The target is a DUF1797 domain-containing protein from Planococcus.

Target sequence: MKLESIRTFLSTLLEYRGVRITQTFNSEDGKTLIVQCEPSTGELVIREVSSGMAWEYKTLEEAAQFIDSYLHPETPKVNA

Starting antibody Fv, with heavy (HC) and light (LC) chains each numbered sequentially: VH: QVQLQESGPGLVKPSQTLSLTCSFSGFSVSEKFADAGWIRQPSGKGLEWLAYISNSDSTFYNPSLKSRLTISKDTSKNQVSLKITSVTAADTAVYFCARDDFGTLDYWGQGTLVTVSS VL: DIQMTQSTSSLSASVGDRVTITCRASQRINNLLAWYQQKPGKAVKLLIYYANNLQSGVPSRFSGSGSGTDYTLTISSLQQEDFATYFCQQDKGYPVTFGQGTKLEIK

A model of the two together, with the target as the first chain:
């Protein structure tokens, strides 16, 4: 998935933050991230399903950069 | 280790406000990435989600009931509470509280029956 | 709202049987589905999260599968303690919704 598409999905979470929507991001190697927005802070909360690891980002761009690099470390984005 | 326990009035008269409290042990209602919420089950019916409150005090309500619901949190008592205004017989149910971990309810209480009757 | 349908309301089985319980969503839910076990008077227990991940402390005879709109809970060798009602739940959409439940009874 391209970084711009990630930004678009995250922008949707922020737009609809009063309704808890969950977005998923999948990599070819089987990793899955789930993402929600915390309405009171505007933070994007991210969890990796299999490991249970979780992260919090204050801005859309920080979250987008994390998701992009987490799913596609140095690999061209031809399969997102 | 993680335990939740509901407390409620048992019997409530129509038009009154139903107040429920959930007490948590083994974790804090202010912990990161854990929300708390309420689910109910009317007799012979399925489960109905009512409300969640996040560790940052954001509230989410079932749209079909939103105008009658208020969820709140008391961090000092490690409790989450739900109020339902203007109750009718349709609000008779077993009420559960639960911990929500990214949309999954990983720990539940045993439930408390509330009956709305004259 | 996303409707969750469990087509079988009641199922009879014997200890040692392989049991399959199904759940269908009214739209794609991206594996954002959980399975729960309910026994009267007891706290509801999470079994499976994200369609196929086994919750800590749950016996390995429980497994989840499926994708898109169709999901399955399997108990590979039924034990006496597994007689209960089983619910699916989605959290892709708002509000969160549950299936109607499947009661598993001793034959």
């Amino acid at each position: 998935m391209k970084l711009e598409s990630i930004r678009t999905f995250l922008s949707t979470l922020l737009e609809y933050r009063g309704v808890r929507i969950t977005q998923t991001f999948n990599s070819e190697d089987g990793k899955t991230l789930i993402v929600q927005c915390e309405p009171s802070t505007g933070e994007l909360v991210i969890r990796e399903v299999s490991s249970g690891m979780a992260w919090e980002y204050k801005t859309l761009e920080e979250a987008a950069q994390f998701i992009d690099s987490y799913l596609h470390p140095e690999t061209p984005k031809v399969n997102a | 280790q993680v335990q939740l326990q509901e407390s409620g009035p048992g019997l409530v008269k129509p038009s009154q406000t139903l107040s429920l409290t959930c007490s948590f042990s083994g974790f804090s209602v202010s912990e990161k990435f854990a929300d708390a919420g309420w689910i109910r089950q009317p007799s012979g019916k399925g489960l109905e989600w009512l409300a969640y409150i996040s560790n940052s005090d954001s509230t989410f309500y079932n749209p079909s009931l939103k105008s009658r619901l208020t969820i709140s949190k008391d961090t000092s008592k490690n409790q989450v509470s739900l109020k339902i205004t203007s109750v009718t017989a349709a609000d008779t149910a077993v009420y559960f509280c639960a911990r929500d971990d990214f949309g999954t309810l990983d720990y539940w209480g045993q439930g408390t029956l509330v009956t709305v009757s004259s | 709202d996303i409707q969750m349908t469990q087509s079988t309301s009641s199922l009879s089985a014997s200890v040692g049987d392989r049991v399959t319980i199904t759940c269908r969503a009214s739209q794609r839910i991206n594996n954002l589905l959980a399975w729960y076990q309910q026994k009267p008077g007891k706290a509801v227990k999470l079994l499976i999260y994200y369609a196929n991940n086994l919750q800590s402390g749950v016996p390995s005879r429980f497994s989840g599968s499926g994708s898109g709109t169709d999901y399955t809970l399997t108990i590979s060798s039924l034990q006496q303690e597994d007689f209960a009602t089983y619910f699916c739940q989605q959290d892709k959409g708002y509000p969160v919704t549950f299936g109607q439940g499947t009661k598993l009874e001793i034959k």

All structures and binding outcomes here are computed predictions, not assay results.

## LC N30L

LC N30, in CDR-L1, grazes target T24. Is the N30L candidate predicted to bind more tightly than the starting design, our template?

Result: No, less tightly. It finds no reliable pose, so contacts cannot explain the loss.

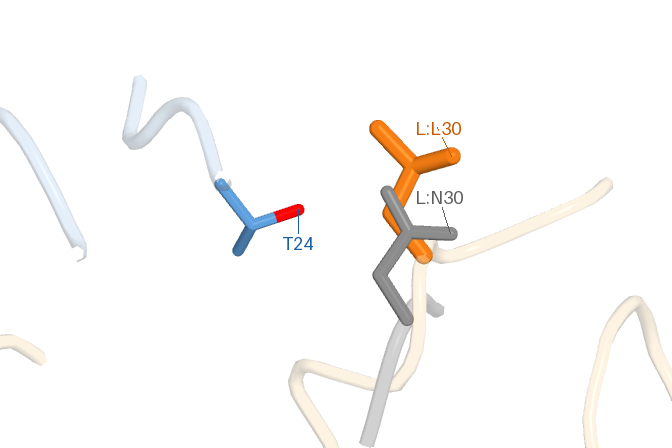
LC N30L near target T24, with the old side chain gray, the new orange and the target blue. Here and below, any dashes link polar atoms that lie close in one sampled model; a bond that most other predictions lack is treated as absent in the text.

## HC Y52L

HC Y52, in CDR-H2, rests against target R20. Say whether Y52L raises predicted binding.

Result: It does, and this becomes the template. Leucine only brushes R20, and HC D100 loses its salt bridge there, but HC F60 gains contact with target G18 and V19. The smaller side chain may let its neighbors settle better.

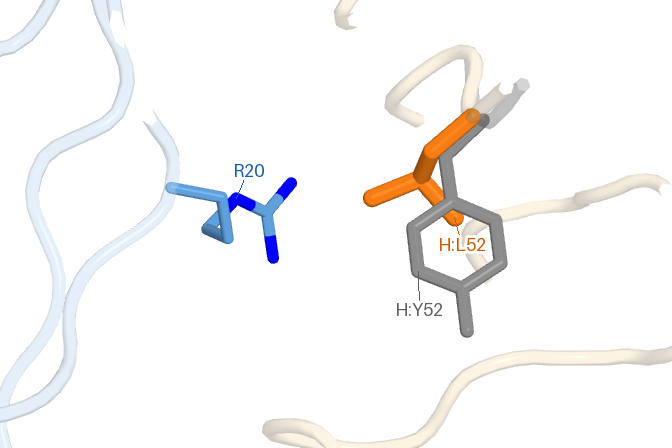
HC Y52L with target R20.

## HC D101E

HC D101, in CDR-H3, forms a salt bridge with target R47. Should we expect D101E to bind less or more avidly than the template?

Result: About equally avidly, so the template stays. The longer glutamate keeps the charge but loses the bridge, suggesting that this pairing is dispensable.

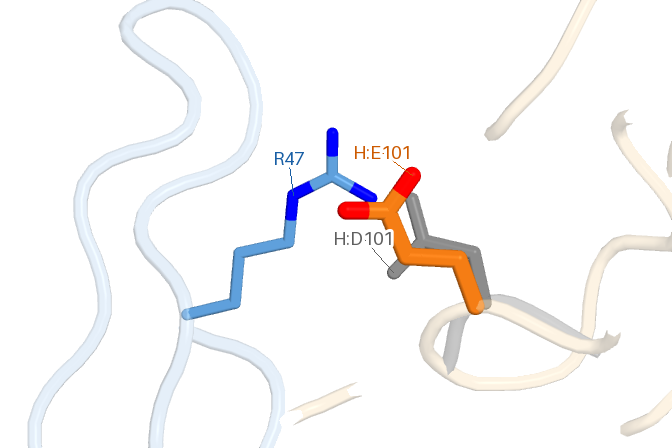
HC D101E with target R47.

## HC K32N

HC K32, in CDR-H1, lies against target E56 and makes a salt bridge with it. Is K32N a predicted improvement on the template?

Result: No, a large step backward. No dependable pose emerges, probably because short, neutral asparagine cannot replace the charge pair.

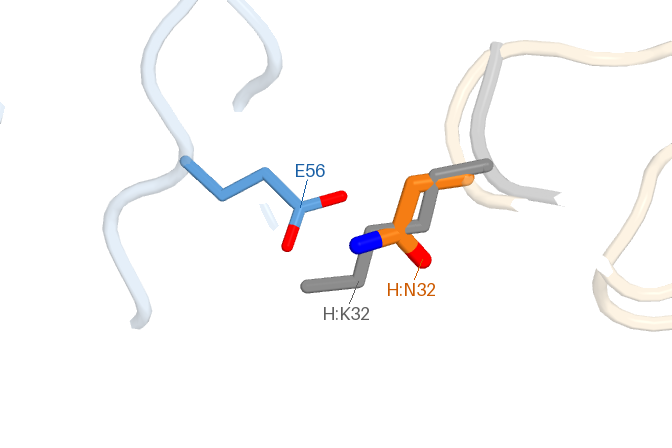
HC K32N with target E56.

## LC N53F

LC N53, in CDR-L2, just reaches target V49. Is the N53F candidate modelled to bind more tightly?

Result: No, about as tightly, and asparagine stays. The ring meets target V49 and S50, but this extra contact apparently adds little.

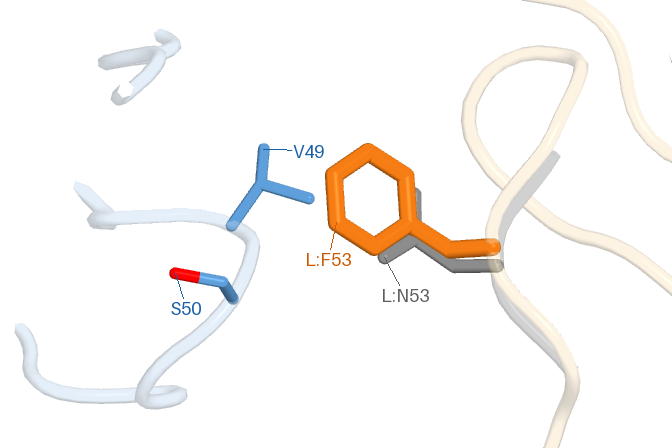
LC N53F with target V49 and S50.

## LC G93I

LC G93, in CDR-L3, has only glancing contact with target R20. Say whether G93I raises computed binding.

Result: It does, greatly, giving a new template. Isoleucine lightly touches target V19, R20 and I21. Backbone hydrogen bonds appear from LC K92 to target T22 and from LC Y94 to target R20, though packing on target G18 and V19 is lost. Replacing flexible glycine with a branched residue may hold the loop in shape for backbone pairing.

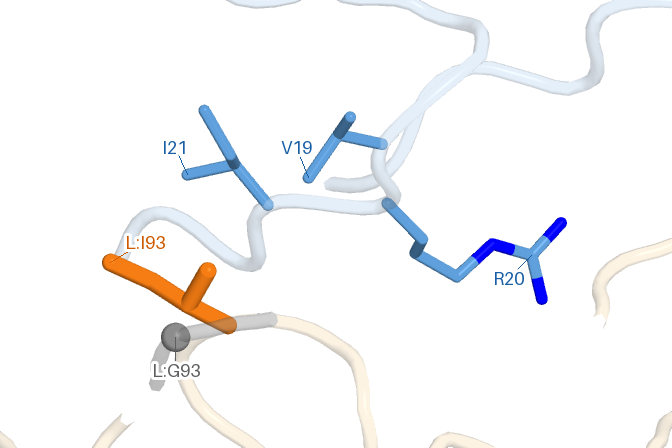
LC G93I with target V19, R20 and I21.

## HC S58V

HC S58, in CDR-H2, hydrogen-bonds to target E38 and S40 and sits against P39. Is S58V predicted to bind less or more avidly?

Result: Far less avidly. Valine keeps the P39 contact but has no hydroxyl for those bonds. HC S54 also loses its bond to E38, while HC S56 trades its bond to S40 for one to E38. The serine likely organizes this polar network.

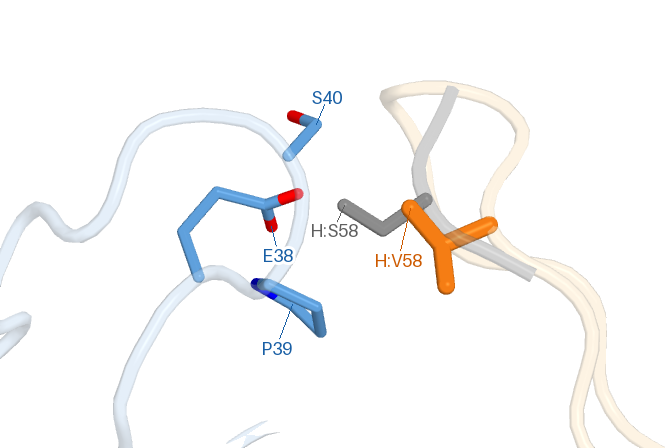
HC S58V with target E38, P39 and S40.

## HC N55W

HC N55, also in CDR-H2, makes no lasting target contact. Would you expect N55W to improve on the template?

Result: Yes, a predicted improvement, and it is carried forward. Tryptophan lies against target E38, HC S56 gains hydrogen bonds to target E38 and S40, and LC K92 gains one to target T22. The broad ring may both add packing and steady the neighboring serines.

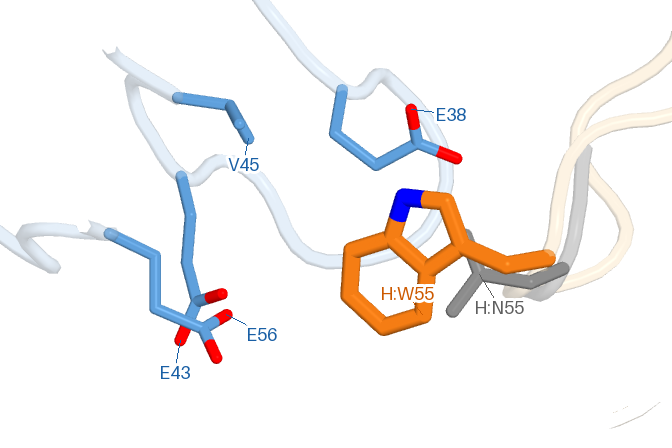
HC N55W with target E38, E43, V45 and E56.

## HC F60Q

HC F60, in CDR-H2, leans on target R20 and P39. Is the F60Q candidate predicted to bind more tightly?

Result: No, less tightly. Glutamine only skims both, and LC contacts with target I21 and T22 thin out. A polar amide probably covers this patch less well than a hydrophobic group.

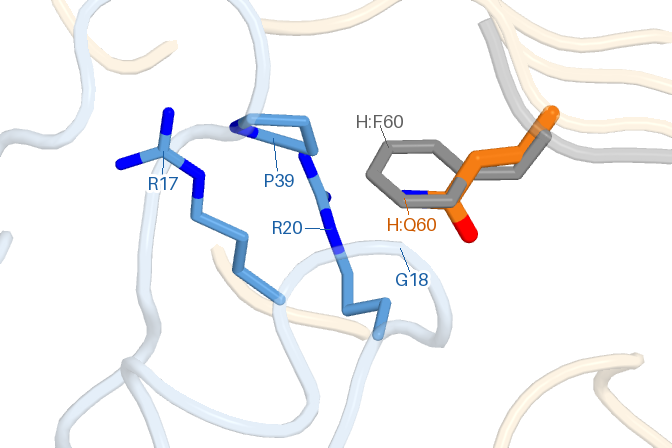
HC F60Q with target R17, G18, R20 and P39.

## HC F33L

HC F33, in CDR-H1, covers target V45, A54 and E56. Say whether F33L raises modelled binding.

Result: It doesn't; binding is essentially flat, and the template stands. Leucine keeps only V45, while HC F102 exchanges target A54 for Q36. The full ring seems unnecessary.

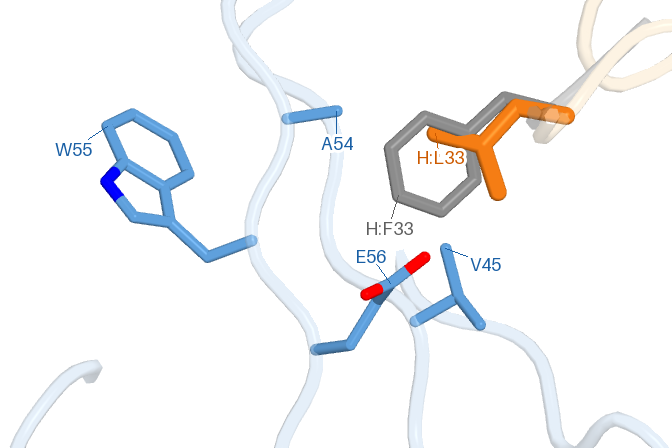
HC F33L with target V45, A54, W55 and E56.

## HC W55F

HC W55 rests on target E38. Can you tell me whether W55F is predicted to bind less or more avidly?

Result: About equally avidly, so tryptophan remains. Phenylalanine reaches target E38, V45 and E56, while HC D35 comes close to the like-charged E38. Gains and costs may cancel, and either ring appears to serve.

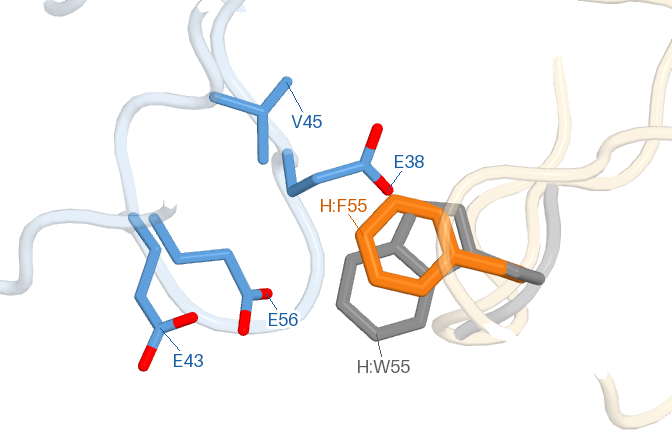
HC W55F with target E38, E43, V45 and E56.

## LC K92R

LC K92, in CDR-L3, hydrogen-bonds to the backbone of target T22 through both its backbone and its side chain. Is K92R a predicted improvement?

Result: No, roughly equal, and the mutation is not kept. Arginine, another long, positive donor, preserves both bonds, which likely explains the tie.

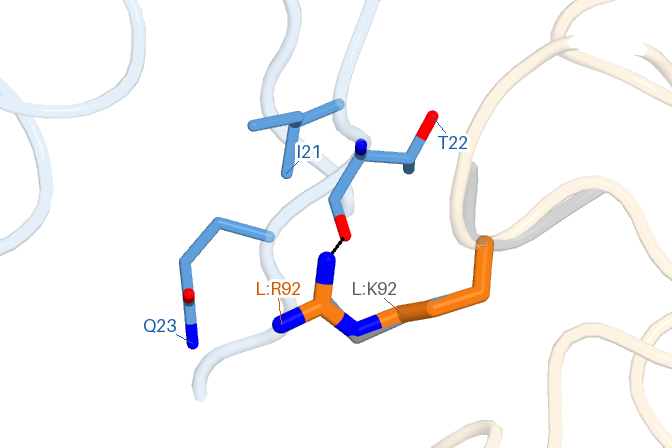
LC K92R with target I21, T22 and Q23.

## HC F60L

HC F60 still contacts target R20 and P39 in the template. Is the F60L candidate expected to bind more tightly?

Result: No, about as tightly, so phenylalanine stays. Leucine loses P39 but remains against R20. Given glutamine's poorer showing, hydrophobic packing on R20 seems to matter more than aromaticity.

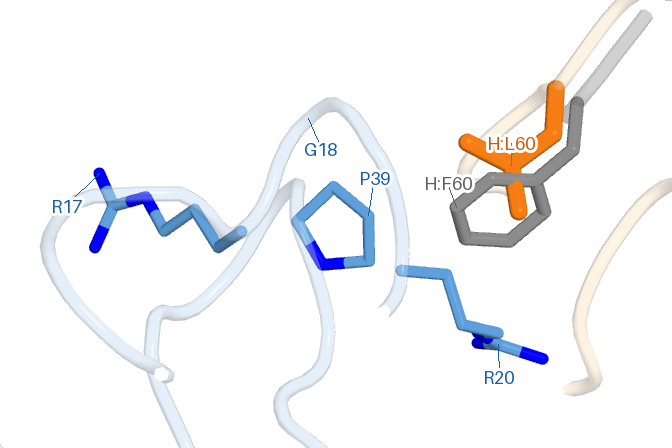
HC F60L with target R17, G18, R20 and P39.

## HC F102E

HC F102, in CDR-H3, nestles against target V45, R47 and A54. Say whether F102E raises predicted binding.

Result: It doesn't; it lowers it. Glutamate stays against R47 and adds a salt bridge, but gives up V45 and A54. The charge pair apparently cannot repay the lost nonpolar packing.

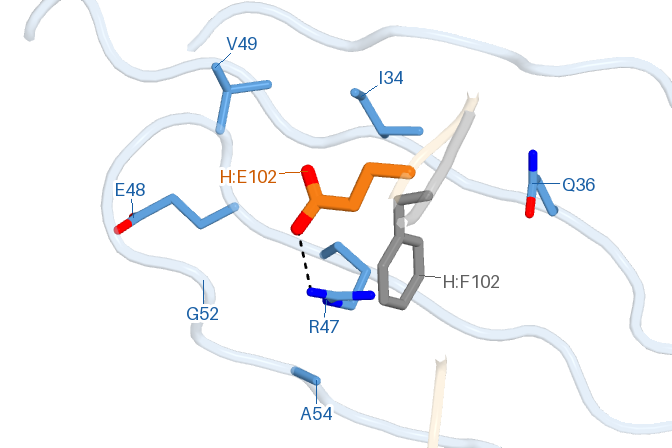
HC F102E with target residues including I34, R47 and A54.

## HC F33H

Return to HC F33, lying across target V45, A54 and E56. Is F33H computed to bind less or more avidly?

Result: About equally avidly, leaving the template unchanged. Histidine loses V45, keeps the other two and hydrogen-bonds to E56. As with leucine, partial coverage seems sufficient.

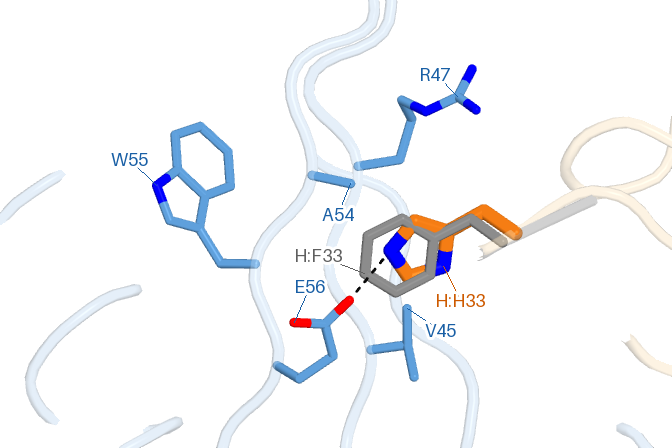
HC F33H with target V45, R47, A54, W55 and E56.

## LC K92S

LC K92 holds target T22 by two hydrogen bonds. Would you kindly tell me whether K92S is a predicted improvement?

Result: No, roughly equal, and lysine stays. Serine keeps only the bond between backbones. Lysine, arginine and serine all share that bond, suggesting that the side chain matters little.

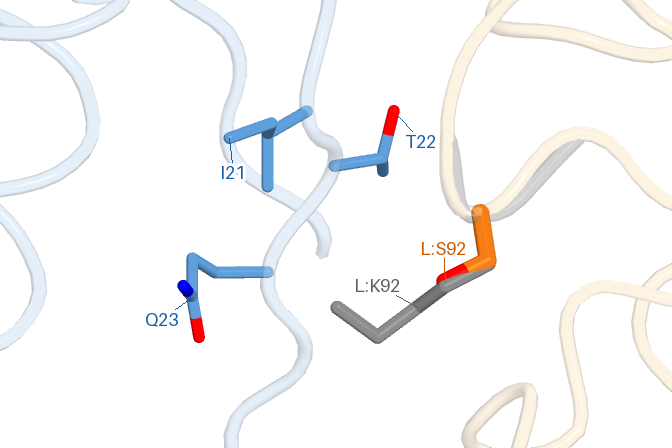
LC K92S with target I21, T22 and Q23.

## What the target wants

The best design carries HC Y52L, HC N55W and LC G93I, and is predicted to bind far better than the start, with a confidently modelled interface.

Its sequence: VH: QVQLQESGPGLVKPSQTLSLTCSFSGFSVSEKFADAGWIRQPSGKGLEWLALISWSDSTFYNPSLKSRLTISKDTSKNQVSLKITSVTAADTAVYFCARDDFGTLDYWGQGTLVTVSS VL: DIQMTQSTSSLSASVGDRVTITCRASQRINNLLAWYQQKPGKAVKLLIYYANNLQSGVPSRFSGSGSGTDYTLTISSLQQEDFATYFCQQDKIYPVTFGQGTKLEIK

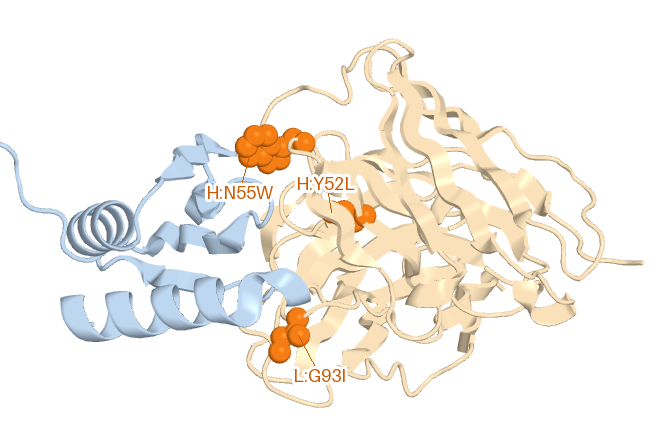
The final complex, target pale blue and binder pale orange, with mutated side chains as orange spheres.

The predictions favor a hydrogen-bonding network around target E38 and S40, built from HC S54, S56 and S58, with an aromatic residue at HC 55. They favor lysine at HC 32 opposite target E56, and leucine over tyrosine at HC 52. Isoleucine is preferred to glycine at LC 93, probably because it helps CDR-L3 pair with the target backbone at R20 and T22.

Hydrophobic side chains are favored at HC 60, against target R20, and at HC 102, against target V45, R47 and A54. HC 33, HC 101, LC 53 and LC 92 tolerate the mutations tried, without gain.

The predictions argue against leucine at LC 30, asparagine in place of the charge at HC 32, valine in place of the hydroxyl at HC 58, and polar replacements at HC 60 or HC 102, even one that adds a salt bridge.